# Mutating a minibinder against a DUF6973 protein

The target is a DUF6973 domain-containing protein from Flavobacteriaceae.

Target sequence: MQHLPFILPTYRATKSCMIVSTANFGRAHYKNGPANAFRHAYWNYAIAKACEKYSTNTKKIVSWTKDITDWHEFAFPNRELAKVMDCHNNLVGLVTYQEQSFSTSEEAINYFLELAENSVKIKHSNETKNLKYSLVHITASDER

Starting binder: MSPEFADYVGVLNFLWAVDDFVDYYDAAANADDDDDEEEAEYLLRRAIRYLRLFLEYLRRRAQ

Predicted starting complex, target first:
């Protein structure tokens, strides 16, 4: 009940995230490369930021955002390494929301674009442990 | 998952299903090559997944 106001901003932020991701990467954000890492991180940031219209309680906003994006990762089956990648990149987006200040959404988008460009290729689930501020990916941007 | 969270997710799944069906219709109508058709098929599968999750929610709520 206390999260009812967050439904609409979550929906709007998700739609905006898909539009932004497609505008910057075309279809590549559907694969397991740096573009996908951008989408997951920006998605979490965008949801949390949009919820600020309806609450000043940052802890509640972060908890809601984490619950929704965690649910989504488990609701859409994926292989284990891809799920680890997606959950990690979700968390990086949430950490960024909590620790960074951006004057505009464009500044935030550019920040996540740079993180995606510099994202770390992983082969094993344990490689994300020390990457709190870095995005990760499984495949290069020109691979499928 | 709490009953309140299940209701919130249910509403989001319905909204996301509608969006993906609309996007599927547009992608399918404008498809010119195999990549366009693959995108349309992906959107349809995702729309159906969201819709199935919503219908499962409705079934549970009706108990």
């Amino acid at each position: 009940m206390q999260h009812l106001p967050f439904i609409l901003p979550t929906y709007r932020a998700t739609k905006s995230c898909m539009i932004v991701s497609t505008a910057n990467f075309g279809r590549a954000h559907y694969k397991n490369g740096p573009a996908n890492a951008f989408r997951h991180a920006y998605w979490n940031y965008a949801i949390a930021k949009a919820c600020e219209k309806y609450s000043t309680n940052t802890k509640k906003i972060v908890s809601w955002t984490k619950d929704i994006t965690d649910w989504h990762e488990f609701a859409f089956p994926n292989r284990e390494l891809a799920k680890v990648m997606d959950c990690h990149n979700n968390l990086v987006g949430l950490v960024t929301y909590q620790e960074q200040s951006f004057s505009t959404s464009e500044e935030a988008i550019n920040y996540f674009l740079e993180l995606a460009e510099n994202s770390v290729k992983i082969k094993h689930s344990n490689e994300t442990k020390n990457l709190k501020y870095s995005l990760v990916h499984i495949t290069a941007s020109d691979e499928r | 998952m709490s009953p309140e969270f299940a209701d919130y997710v249910g509403v989001l799944n319905f909204l996301w299903a509608v969006d993906d069906f609309v996007d599927y219709y547009d992608a399918a109508a404008n498809a010119d090559d195999d990549d366009d058709e693959e995108e349309a098929e992906y959107l349809l599968r995702r729309a159906i997944r969201y819709l199935r999750l919503f219908l499962e929610y409705l079934r549970r709520r009706a108990q």

Every structure and effect here comes from a model that predicts the complex and rates its interface, not from measurement.

## 1. E38Q

E38Q ranks about the same as the starting binder, which remains the template, the design that further mutations build on. Position 38, in the binder's second helix, makes no lasting target contact as glutamate or glutamine, so its charge seems to matter little.

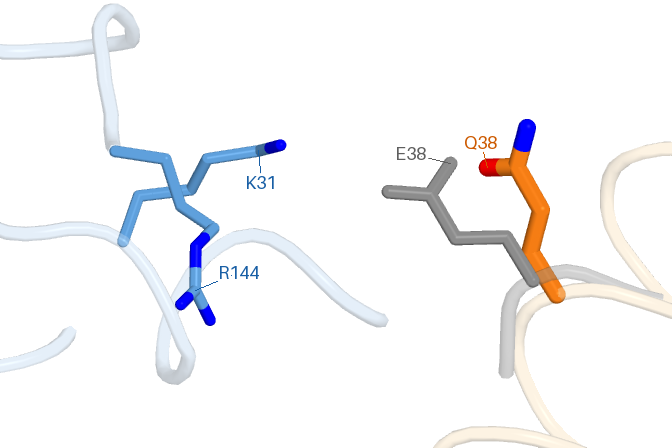
E38Q with target K31 and R144, showing the old side chain in gray, the new one in orange and target residues in blue. Dashes in these pictures mark polar contacts in a single prediction; the description keeps to bonds found in a majority of the models.

## 2. D35Y

D35Y ranks far worse and is dropped. In helix 2, D35 forms a salt bridge with target R144, whereas the tyrosine finds no steady partner. Binder D36 also loses its salt bridge to target R27, and binder Y50 its hydrogen bond to target H72. The aspartate may help hold the whole helix in position.

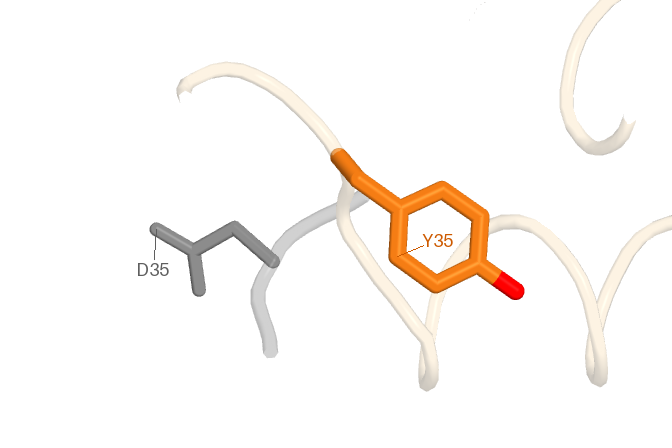
D35Y, with the old binder laid onto the new pose and no target residue close enough to draw.

## 3. Y8L

With Y8L, the design is more likely to bind, by the model, and becomes the template. In helix 1, Y8 lies against target M1, H3, L4, I7 and W64. Leucine keeps these neighbours but gives up a hydrogen bond to the L4 backbone, while binder E4 gains hydrogen bonds to target H3. The smaller hydrophobic side chain may let the target's N-terminus settle more comfortably.

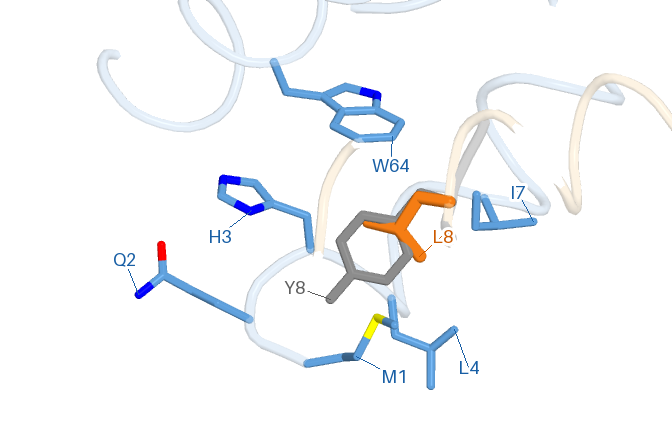
Y8L with target M1, Q2, H3, L4, I7 and W64.

## 4. N13S

N13S ranks better and is carried forward. The asparagine in helix 1 rests against target W71, which serine only grazes. On helix 2, R46 picks up target F76, and L53 shifts from F76 to target A75. Withdrawing a polar amide from the tryptophan may ease the fit of both helices.

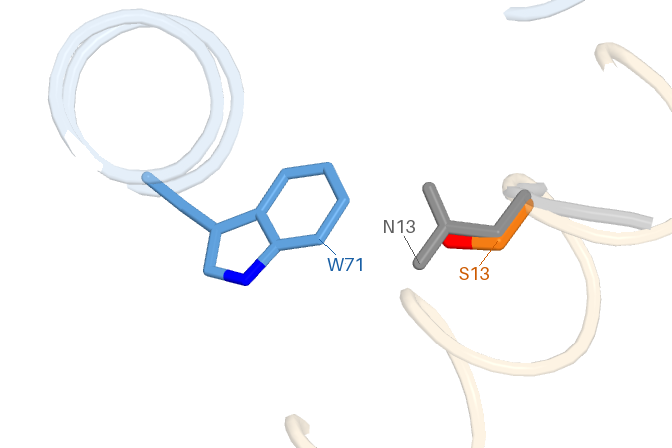
N13S beside target W71.

## 5. Y42R+R49Q

Y42R+R49Q ranks worse, so the template stays. Both helix 2 positions keep their aromatic partners, target Y30 for 42 and target F76 for 49, but glutamine lacks arginine's hydrogen bond to the backbone of target A75. That loss or the new charge at 42 could be responsible.

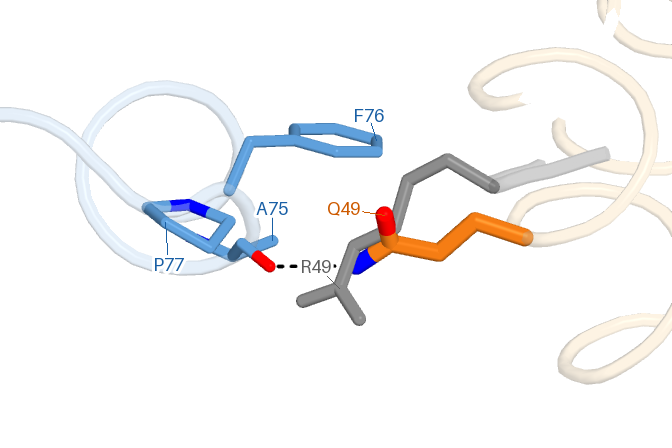
R49Q with target A75, F76 and P77.

## 6. Y42M+R61A

The model rates Y42M+R61A more likely to bind, and both mutations join the template. Methionine offers target Y30 a flexible, nonpolar surface in place of tyrosine's ring. Position 61, near the end of helix 2, has no regular target contact before or after. Between them, binder L53 regains target F76, and binder Y57 now touches and hydrogen-bonds to target W71. The helix seems better seated, though neither mutation can be credited alone.

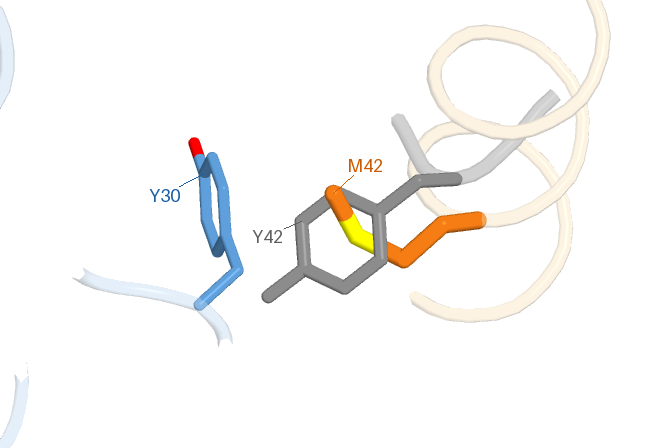
Y42M beside target Y30.

## 7. V9L

V9L leaves the ranking essentially unchanged and is not kept. Either side chain reaches from helix 1 to target W71. With leucine, binder F5 loses W71 and binder L12 loses target Y11, so the extra bulk may simply redistribute the packing.

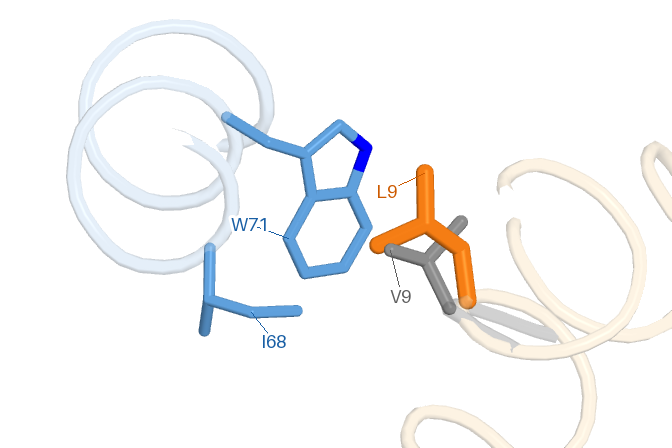
V9L with target I68 and W71.

## 8. V11A+R49K

V11A+R49K is less likely to bind, by the model, and is set aside. Alanine removes a faint helix 1 contact with target I7. Lysine preserves both the hydrogen bond to the target A75 backbone and the contact with target F76, although binder R46 lets go of F76. These small changes do not clearly explain the drop.

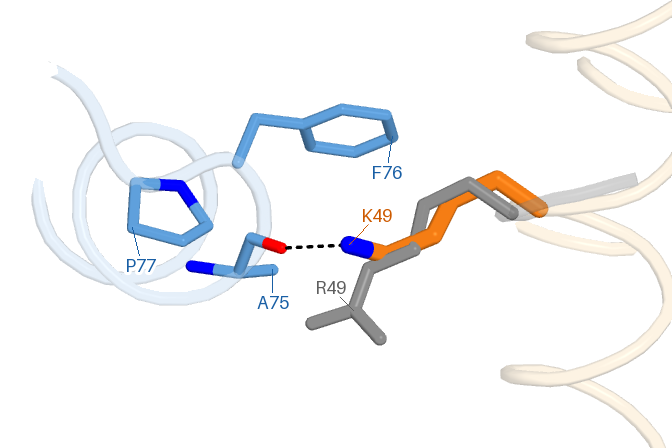
R49K with target A75, F76 and P77.

## 9. D7A+E39W

D7A+E39W ranks better and becomes the template. In helix 2, E39 forms a salt bridge with target R27. Tryptophan gives that up but lies against both R27 and target Y30, and a broad ring generally suits arginine and tyrosine neighbours. In helix 1, D7A removes a contact with target M1. The wider coverage at 39 is a plausible cause, but the two mutations are not separated here.

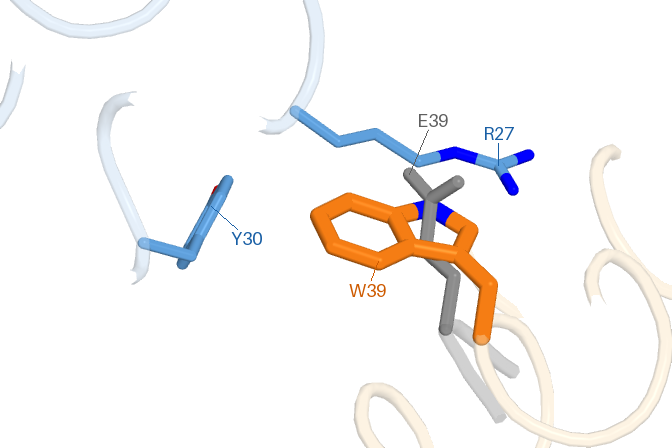
E39W with target R27 and Y30.

## 10. E4T+L12V

E4T+L12V, both in helix 1, ranks worse and is discarded. E4 touches target M1 and Q2 and hydrogen-bonds to the backbone of target Q2 and H3, while threonine keeps only M1. L12 spans target I7, T10 and Y11, while valine reaches only I7. Either loss could matter, as could the weaker helix preference of these β-branched residues.

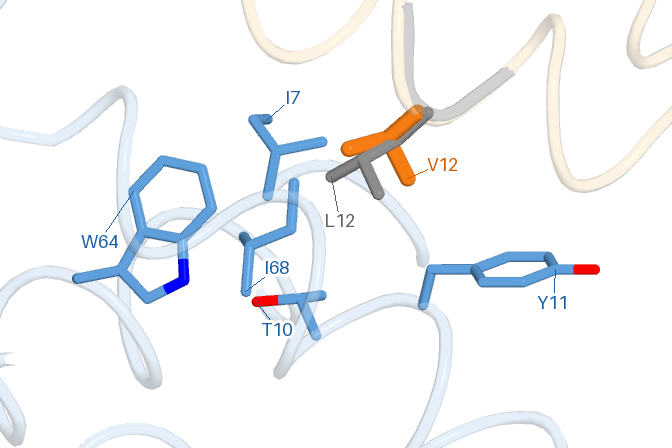
L12V with target I7, T10, Y11, W64 and I68.

## 11. L15I

L15I ranks level with the template, which is retained. Both isomers meet target Y11 from helix 1, so that ring appears to accept either hydrophobic shape.

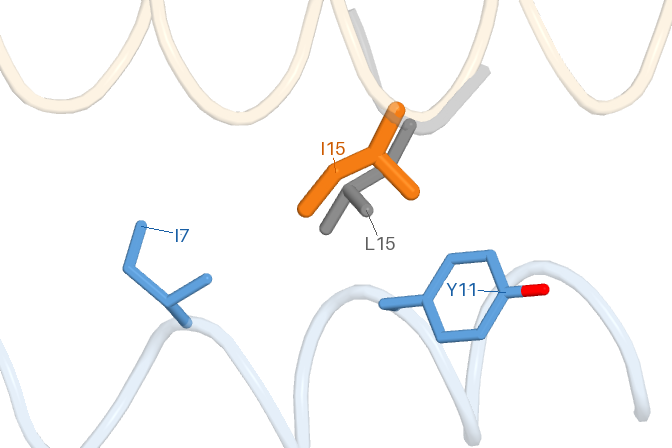
L15I with target I7 and Y11.

## 12. L12A+R49K

By the model, L12A+R49K is about as likely to bind as the template, and it is not adopted. Alanine loses target T10 and Y11 and only brushes I7, while lysine again keeps arginine's contacts with target A75 and F76.

Leucine's reach thus seems dispensable, so lost packing at 12 is a weak explanation for variant 10. The result also casts suspicion on V11A in variant 8, although the templates differ and paired effects could cancel.

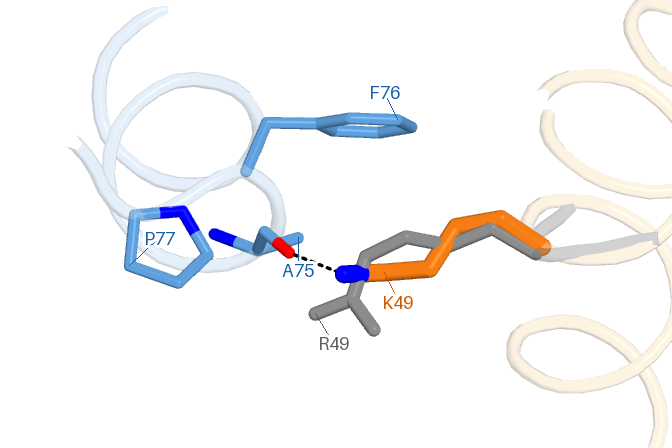
R49K beside target A75, F76 and P77.

## 13. E4S

E4S makes no real difference to the ranking, and E4 stays. Serine, early in helix 1, loses the hydrogen bonds to the backbone of target Q2 and H3 and scarcely reaches M1. Bonds to this presumably mobile terminus may be worth little.

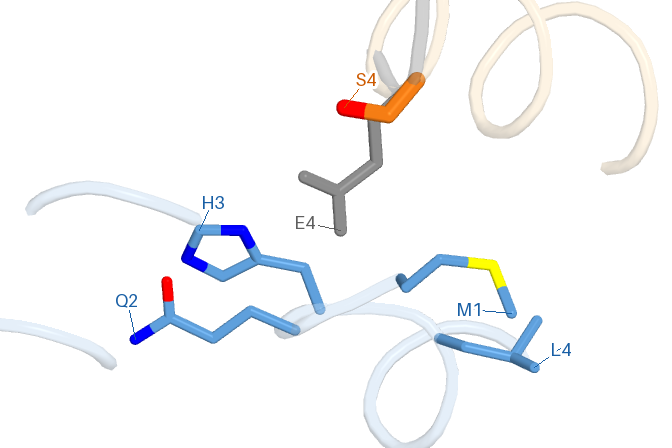
E4S with target M1, Q2, H3 and L4.

## 14. V9A+W39E

V9A+W39E ranks worse and is not kept. Alanine at 9 still touches target W71, though it has less surface to offer. Glutamate at 39 recovers the salt bridge with target R27 but loses target Y30. Together with variant 9, this suggests that covering Y30 is worth more than the charge pair, though V9A may share the blame.

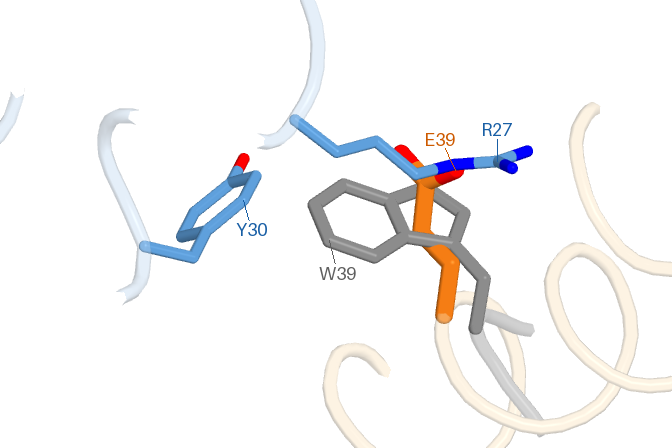
W39E with target R27 and Y30.

## 15. E4P+L12Y

E4P+L12Y is far less likely to bind, by the model, and the template stands. Proline retains only a glancing contact with target M1. Tyrosine leaves target I7, keeps T10 and Y11, and adds W71 and a hydrogen bond to T14. Meanwhile binder W16 loses target H72, and binder F5 loses target I68. The large ring may push helix 1 out of place, and proline may distort its first turn.

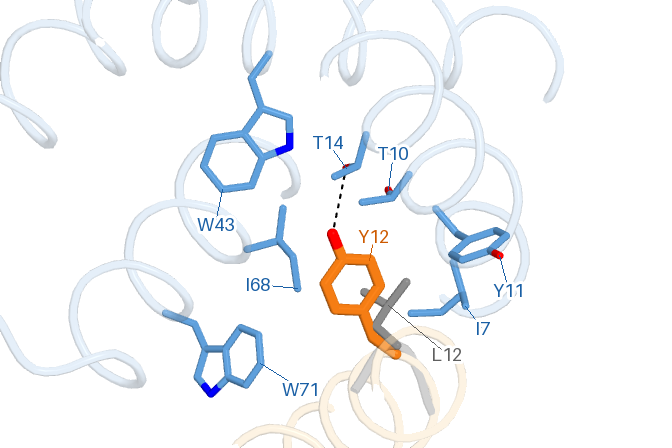
L12Y with target I7, T10, Y11, T14, W43, I68 and W71.

## 16. W39Q

W39Q ranks on a par with the template, which keeps its tryptophan. Glutamine also lies along target R27 and Y30, so reaching both residues appears to matter more at 39 than being aromatic.

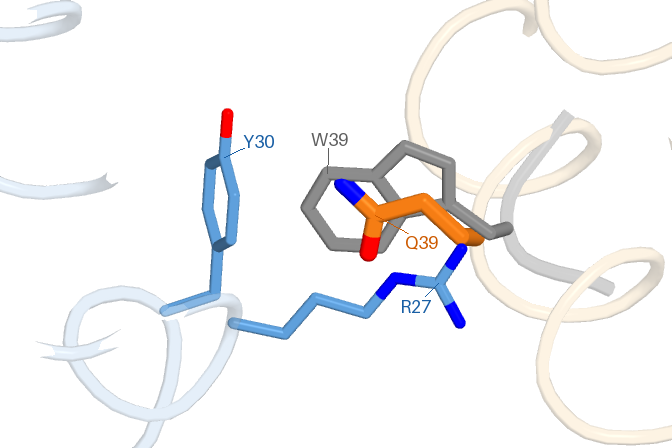
W39Q with target R27 and Y30.

## 17. E4N+L15T

E4N+L15T ranks worse and is dropped. Asparagine loses the hydrogen bonds to the target's N-terminal backbone. Threonine still meets target Y11, but binder W16 no longer does. Since E4S sheds the same bonds without penalty, the smaller, more polar residue at 15 is the likelier cause, though it is not tested alone.

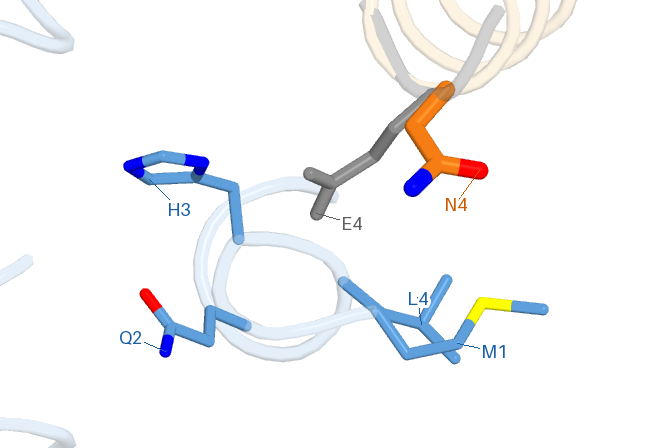
E4N with target M1, Q2, H3 and L4.

## The final design

The best design is variant 9, which carries D7A+Y8L+N13S+E39W+Y42M+R61A. It ranks far better than the start, and its interface is predicted with confidence.

Final binder: MSPEFAALVGVLSFLWAVDDFVDYYDAAANADDDDDEEWAEMLLRRAIRYLRLFLEYLRRAAQ

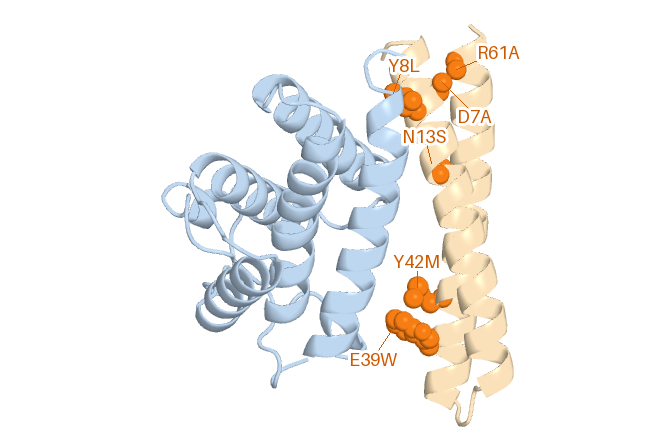
The final complex, with the target in pale blue, the binder in pale orange and side chains that differ from the start as orange spheres.

## What this target wants from a binder

The predictions favor a largely hydrophobic face on helix 1. Binder F5, L8 and V9 together cover target L4, I7, W64, I68 and W71, with leucine preferred to tyrosine at 8 and serine to asparagine at nearby 13. Leucine or isoleucine at 15 joins W16 and D19 around target Y11, and D19 pairs with target K15. Positions 4 and 12 appear less important than their contacts suggest, tolerating serine and, alongside R49K, alanine respectively.

On helix 2, the favored designs keep aspartates at 35 and 36, the latter pairing with target R27. They have tryptophan or glutamine at 39 across target R27 and Y30, methionine at 42 against Y30, and a long basic residue at 49 bonding to the target A75 backbone. Binder Y50, L53 and Y57 cover the aromatic patch of target W71, H72 and F76, with both tyrosines adding hydrogen bonds.

The clearest mutation to avoid is D35Y. With less certainty, because they come from paired mutations, the predictions also disfavor proline at 4 with tyrosine at 12, threonine at 4 with valine at 12, alanine at 11, threonine at 15, glutamate at 39, and arginine at 42 with glutamine at 49.